Scientist: The target is a c-type cytochrome from Pelagibius, possibly one domain of it: MPRKAPLLPAAFALLVALPSPGEAAGDAEKGRQIAVDHCSRCHVVPDYDPYGGIDSTPSFRLLARRDDYLERFQTFFERPPHPVVVRIPGVEPPTDDPAFVATFQIQPEQVDDIVAYAKKLHAEQ

The starting nanobody, numbered sequentially along its chain, is: EVQLVESGGGLVQAGGSLRLSCVASGITGNIFEPAWYRQPPGNERDWVATIFLGETFYADSVKGRFTVSRDNAKNTLYLQMNSLEPEDTATYYCWDDFYDIWGQGTLVTVSS

Backbone model:
């Protein structure tokens, strides 16, 4: 079998094909499912239980409309009250006492899935 | 146009009590989820207390002494501070993440 690849054209195509940081991260459908499973107790999630959530808590749609939505979703686990109920490896909780509120754990790549869902919601505006 | 206004701070002797209020105005609908923070002189702002899902949460340094509560009809968050210690001396703030706004703060000074 020939071992020589077209080196020069492949090198240019490789440089042009370099992915942008962060654009390929996350799966929006997985992100929606995480939002339904864990976030819908407080946040209204589109096309799921429109009578759910808490009146004092902004919906996912309202959050996704913000100009700074991307940073907010990328760092949601650091934004009160989330540190009390969301556990992510490497994020310190604000208190050592057990809460009577159920906690849940997500992995860092699942944050990327939530962000992908938020991008989809933002684009649908 | 969204404002958070803290009040109720002052000078109190160690072992005393104060009740702080944070009143919101100009909010969107009923969206209001603030938390209490404090900034001791020369230090960073530290989280103090939050209400979430009807449950109260406290920093370790204030557990058993402070009680957070809210009145949704008045868009007001309260902090009852008992058994105050000189280490509780700070400017107390409320902050709401959705509006990304701090109140101006209310100073609490606890003398020995």
């Amino acid at each position: 079998m020939p071992r020589k690849a077209p080196l020069l054209p492949a090198a240019f195509a490789l440089l042009v094909a370099l992915p942008s940081p962060g654009e390929a991260a996350g799966d929006a459908e997985k992100g929606r499912q995480i939002a339904v499973d864990h976030c819908s107790r407080c946040h209204v999630v589109p096309d799921y239980d429109p009578y759910g959530g808490i009146d004092s808590t902004p919906s996912f749609r309202l959050l996704a409309r913000r100009d700074d939505y991307l940073e907010r979703f990328q760092t949601f686990f650091e934004r009160p009250p989330h540190p009390v109920v969301v556990r992510i490896p490497g994020v310190e909780p604000p208190t050592d006492d057990p809460a009577f509120v159920a906690t849940f754990q997500i992995q860092p790549e699942q944050v990327d899935d939530i962000v992908a869902y938020a991008k989809k919601l933002h684009a649908e505006q | 146009e969204v404002q958070l206004v803290e009040s109720g701070g002052g000078l109190v002797q160690a072992g005393g009590s104060l009740r702080l209020s944070c009143v919101a105005s100009g909010i969107t609908g009923n969206i209001f989820e603030p938390a209490w923070y404090r900034q001791p002189p020369g230090n960073e702002r530290d989280w103090v207390a939050t209400i979430f899902l009807g449950e109260t949460f406290y920093a370790d340094s204030v557990k058993g002494r402070f009680t957070v509560s809210r009145d949704n009809a008045k868009n007001t968050l309260y902090l009852q501070m008992n058994s105050l210690e000189p280490e509780d001396t700070a400017t107390y703030y409320c902050w709401d993440d959705f509006y990304d706004i701090w109140g101006q703060g209310t100073l609490v000074t606890v003398s020995s």

Where does it sit?

Colleague: Mostly on the target's loops, around C42, I54 to P58, R79 to P81 and T95 to V101, plus helical residues including L62, R72 and V84. Every structure and outcome here is a prediction, with no experiment behind it.

Scientist: What does F52V+E55W do in CDR2?

Colleague: It gives a predicted gain and becomes the baseline. V52 keeps the target's P81 but gives up C42 and V85. W55 keeps V101, trading F100 for R41 and C42, while the binder's W47 and T50 join the interface. This trial cannot separate the two replacements.

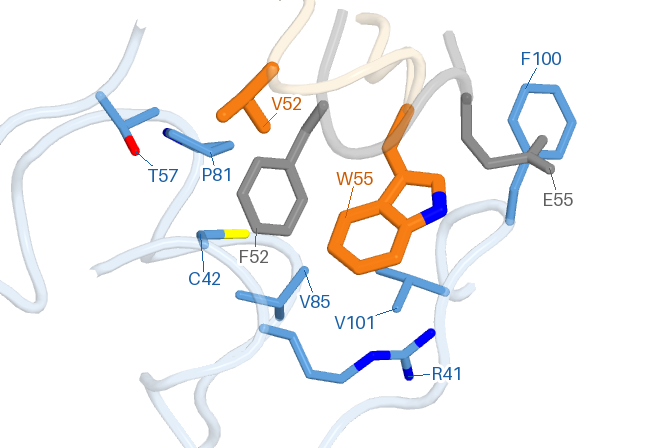
F52V+E55W near the target's C42, P81 and V101, with old side chains gray, new ones orange and target residues blue. In every panel, a dashed line is a polar contact in that particular model; only those that persist from model to model count as bonds in the text.

Scientist: And I31D+W55E?

Colleague: A large predicted loss, with no reliable pose. I31, in CDR1, lies against the target's P58 and L62, a nonpolar patch that may reject a charge, though position 55 changes too.

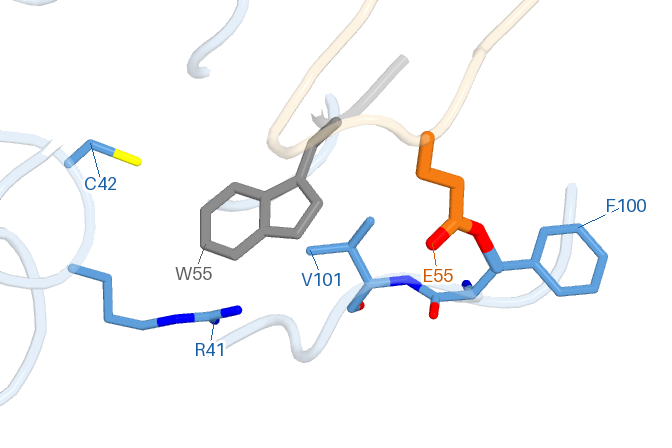
W55E with the target's R41, C42, F100 and V101.

Scientist: What about W55E alone?

Colleague: Predicted affinity increases, making this the baseline. The pose shifts: E55 leaves the target's R41 and C42 to lie against A99 and V101, and the binder gains hydrogen bonds from E33 to T57 and from Y58's backbone to T95. Only F52V now differs from the start, so it earns the gain so far, perhaps because a smaller side chain lets the surfaces settle together. This also implicates I31D in the previous loss.

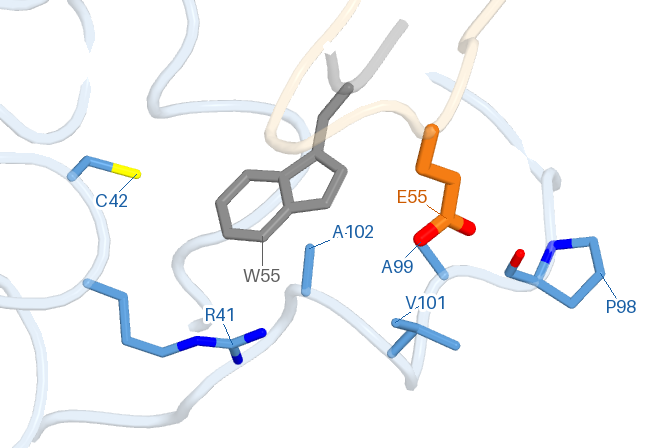
W55E with the target's R41, C42, A99 and V101.

Scientist: How does E55D+D97Y fare?

Colleague: It ranks far lower. D55 makes hydrogen bonds to the target's backbone at F100 and V101. In CDR3, Y97 touches L63, R79 and H82 but cannot keep aspartate's salt bridges to R72 and R79. Losing those is a plausible cause, though neither replacement is isolated.

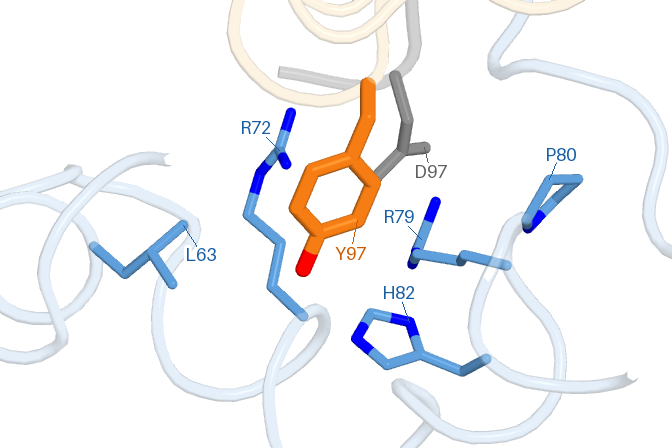
D97Y with the target's L63, R72, R79 and H82.

Scientist: And Y99D, also in CDR3?

Colleague: It is predicted to destabilize the complex. Neither residue touches the target consistently, so direct contacts don't explain it. Elsewhere, the binder's W47 loses T95 and its W95 loses P80, so the effect may be indirect.

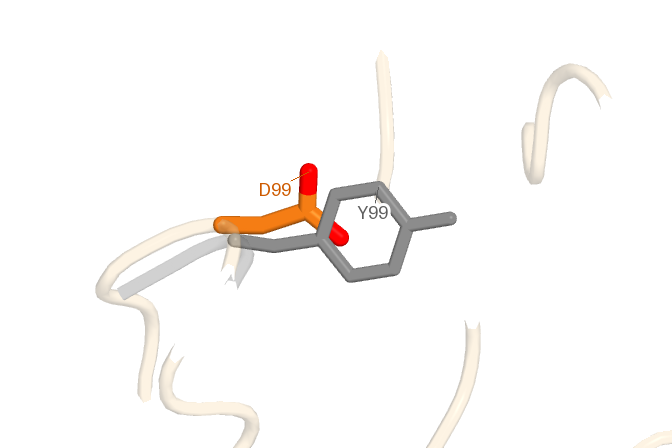
Y99D, with no target residue near enough to draw.

Scientist: What happens with I31M+L53P?

Colleague: Predicted affinity falls sharply. M31 only grazes the target's D55 and S56, leaving P58, while P53 in CDR2 retains I54 but loses R41 and C42. The pose moves, and the binder's F32 and E33 lose their hydrogen bonds to S56. Either replacement could be responsible.

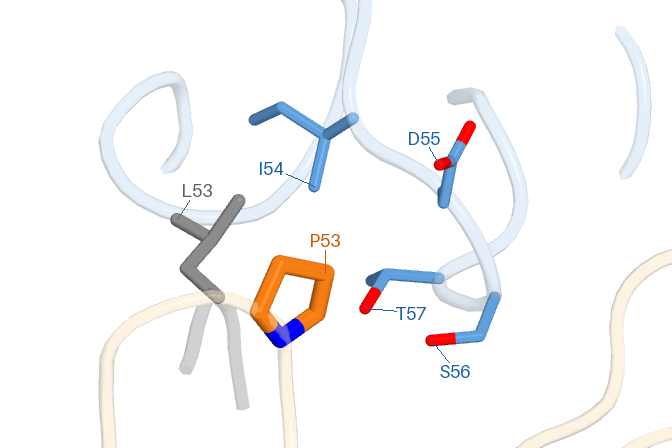
L53P with the target's I54 to T57, the old binder laid onto the new pose.

Scientist: And F57S+F98L?

Colleague: The pair is much less likely to bind, by the model, and has no dependable placement. F57 in CDR2 covers the target's V84 and A99, and F98 in CDR3 covers P58, L62 and L63. Removing both rings probably sacrifices too much hydrophobic contact, in unknown shares.

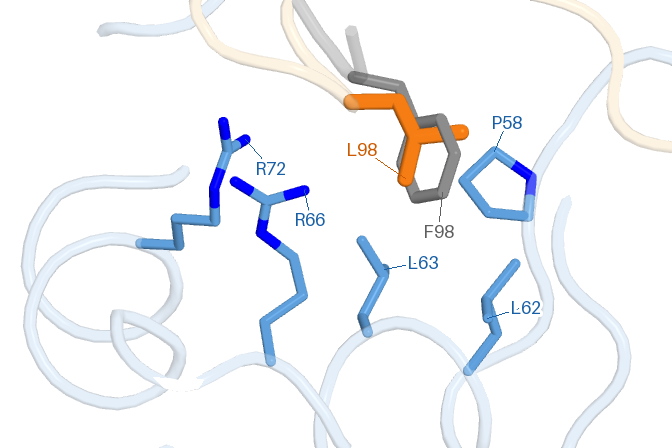
F98L with the target's P58, L62, L63 and R66.

Scientist: What does F32G do in CDR1?

Colleague: It brings a large predicted loss and leaves the pose uncertain. F32 forms a backbone-to-backbone hydrogen bond with the target's S56. Glycine could make that too, so I infer that the side chain helps hold the loop in shape.

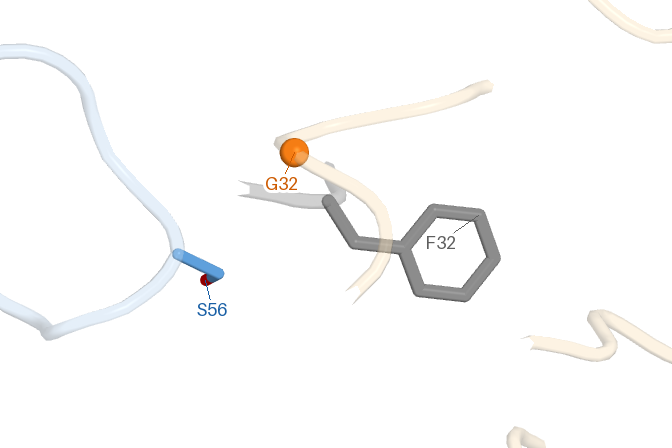
F32G beside the target's S56.

Scientist: How about F57L?

Colleague: It ranks lower. Leucine still meets the target's V84 but no longer reaches A99. The broader ring seems better at spanning these two nonpolar residues.

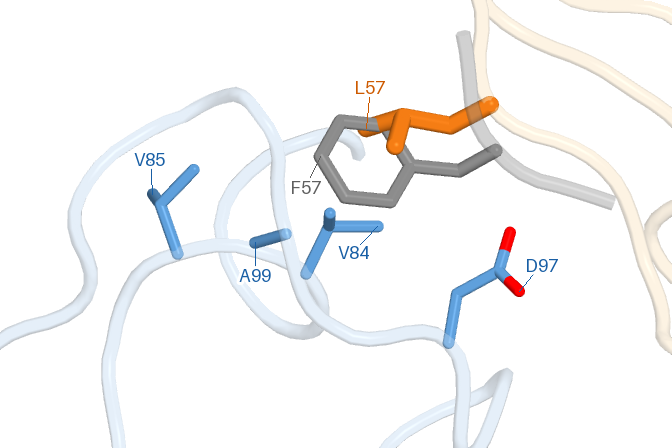
F57L with the target's V84 and A99.

Scientist: And N30K+I31R in CDR1?

Colleague: Predicted affinity drops steeply, and no clear pose emerges. N30 rests against the target's D55, which might welcome lysine, but arginine replaces the hydrophobic contact with P58. A poor fit at position 31 would agree with I31D, although N30K may contribute.

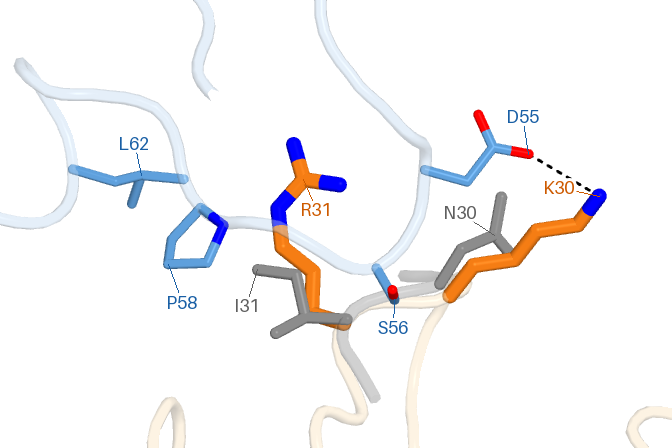
N30K+I31R with the target's D55, S56, P58 and L62.

Scientist: What about E55Y?

Colleague: It is predicted to destabilize the complex strongly. Tyrosine keeps the target's V101 and trades A99 for R41, C42 and F100, but the hydrogen bonds from the binder's E33 to S56 and Y58 to T95 disappear. Like tryptophan, this ring may gain local contact at the expense of the wider fit.

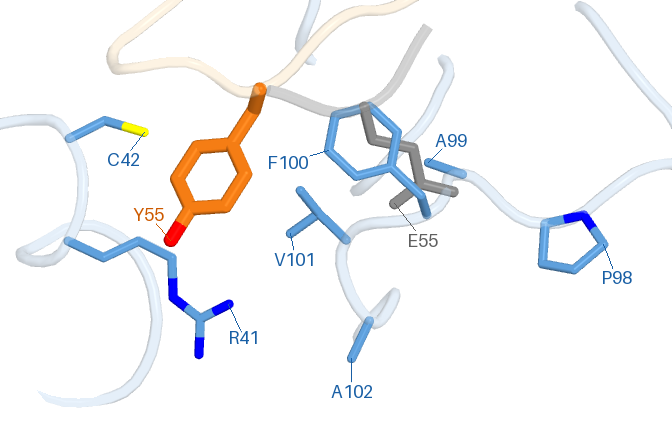
E55Y with the target's R41, C42, F100 and V101.

Scientist: And D97H?

Colleague: It ranks far lower, without a trustworthy pose. The binder's D97 pairs with the target's R72 and R79, and histidine lacks the negative charge for that. This single replacement supports the salt-bridge explanation for the loss with E55D+D97Y.

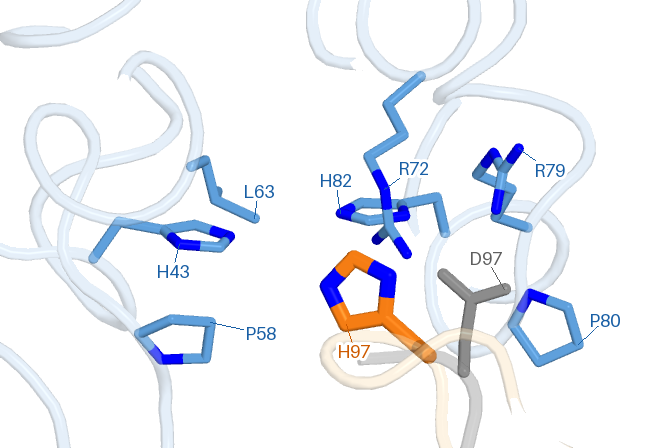
D97H with the target's R72, R79 and H82.

Scientist: What comes of I31P+T56D?

Colleague: A large predicted loss, with the placement unresolved. The binder's T56, in CDR2, has no lasting target contact, whereas I31 meets P58. Proline could distort CDR1 beside its bonds to S56, but T56D cannot be cleared.

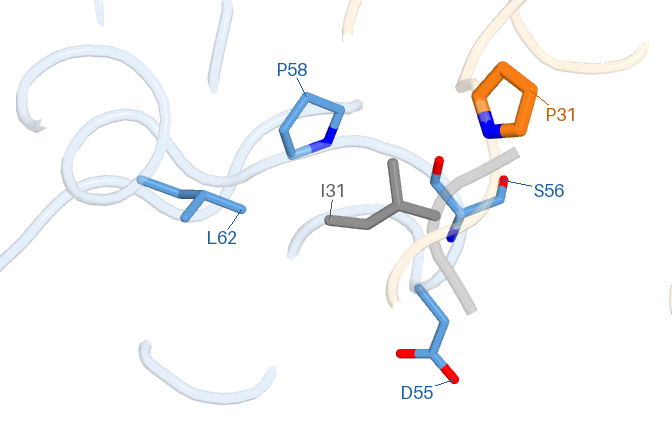
I31P with the target's D55, S56, P58 and L62, the variant laid onto the earlier pose.

Scientist: And E55L+F98E?

Colleague: By the model, it is far less likely to bind, and no convincing pose forms. Position 55 loses its carboxylate beside the target's A99 and V101, while position 98 gains one where the ring meets P58, L62 and L63. Burying that charge would be costly, though both replacements may matter.

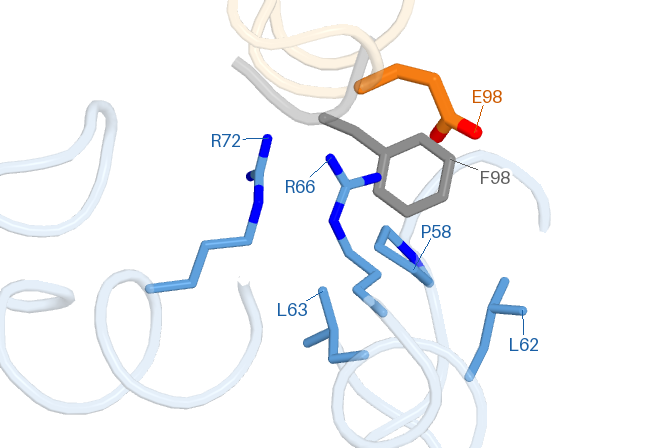
F98E with the target's P58, L62, L63 and R66.

Scientist: How does Y58N do in CDR2?

Colleague: It is predicted to stabilize the complex and becomes the baseline. The backbone hydrogen bond to the target's T95 survives, so the ring appears dispensable. In CDR1, I31 gains L62 and E33 packs against T57, while N30 leaves D55. Similar shifts occur in lower-ranked variants, so the contacts don't settle the reason.

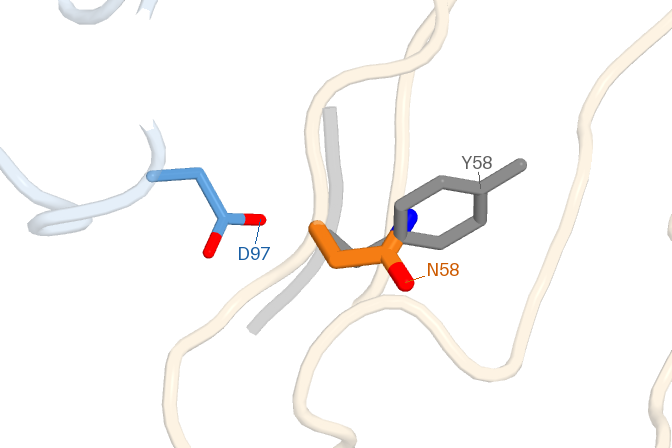
Y58N near the target's D97.

Scientist: And L53M?

Colleague: Predicted affinity is essentially unchanged, so L53 stays. Methionine keeps the target's C42 and V101 but loses R41 and I54, while the binder's N30 regains D55. Either flexible nonpolar side chain seems acceptable here.

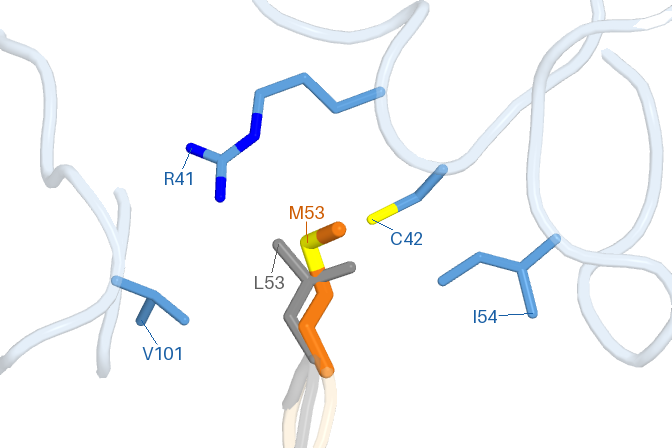
L53M with the target's R41, C42, I54 and V101.

Scientist: Which design is best overall?

Colleague: The one carrying F52V+Y58N, which ranks far higher than the start and has a confidently predicted interface: EVQLVESGGGLVQAGGSLRLSCVASGITGNIFEPAWYRQPPGNERDWVATIVLGETFNADSVKGRFTVSRDNAKNTLYLQMNSLEPEDTATYYCWDDFYDIWGQGTLVTVSS

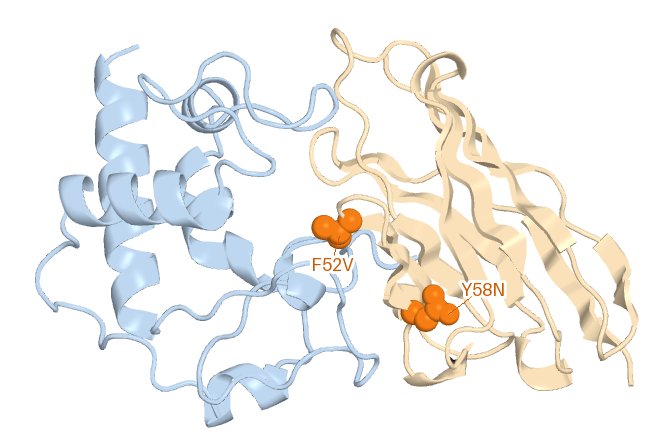
The final complex, with the target pale blue, the binder pale orange and the side chains of F52V+Y58N as orange spheres.

Scientist: What does this target want from a binder?

Colleague: The predictions favor hydrophobic cover on separate patches: the binder's I31 and F98 over the target's P58 and L62, F57 across V84, A99 and V101, and leucine or methionine at 53 against C42. Smaller side chains suit two CDR2 positions, valine at 52 beside P81 and asparagine at 58, whose backbone bonds to T95.

They also favor polar anchors: the binder's D97 paired with R72 and R79, E33 bonded to S56 and T57, F32's backbone bonded to S56, and E55, which in the final design bonds to the backbone of F100 and V101.

On the binder, they argue against large aromatics at 55, charge at 31, glycine at 32, losing the ring at 57 or the acid at 97, and aspartate at 99. Keeping F98 also looks prudent, though its replacements only appear in pairs.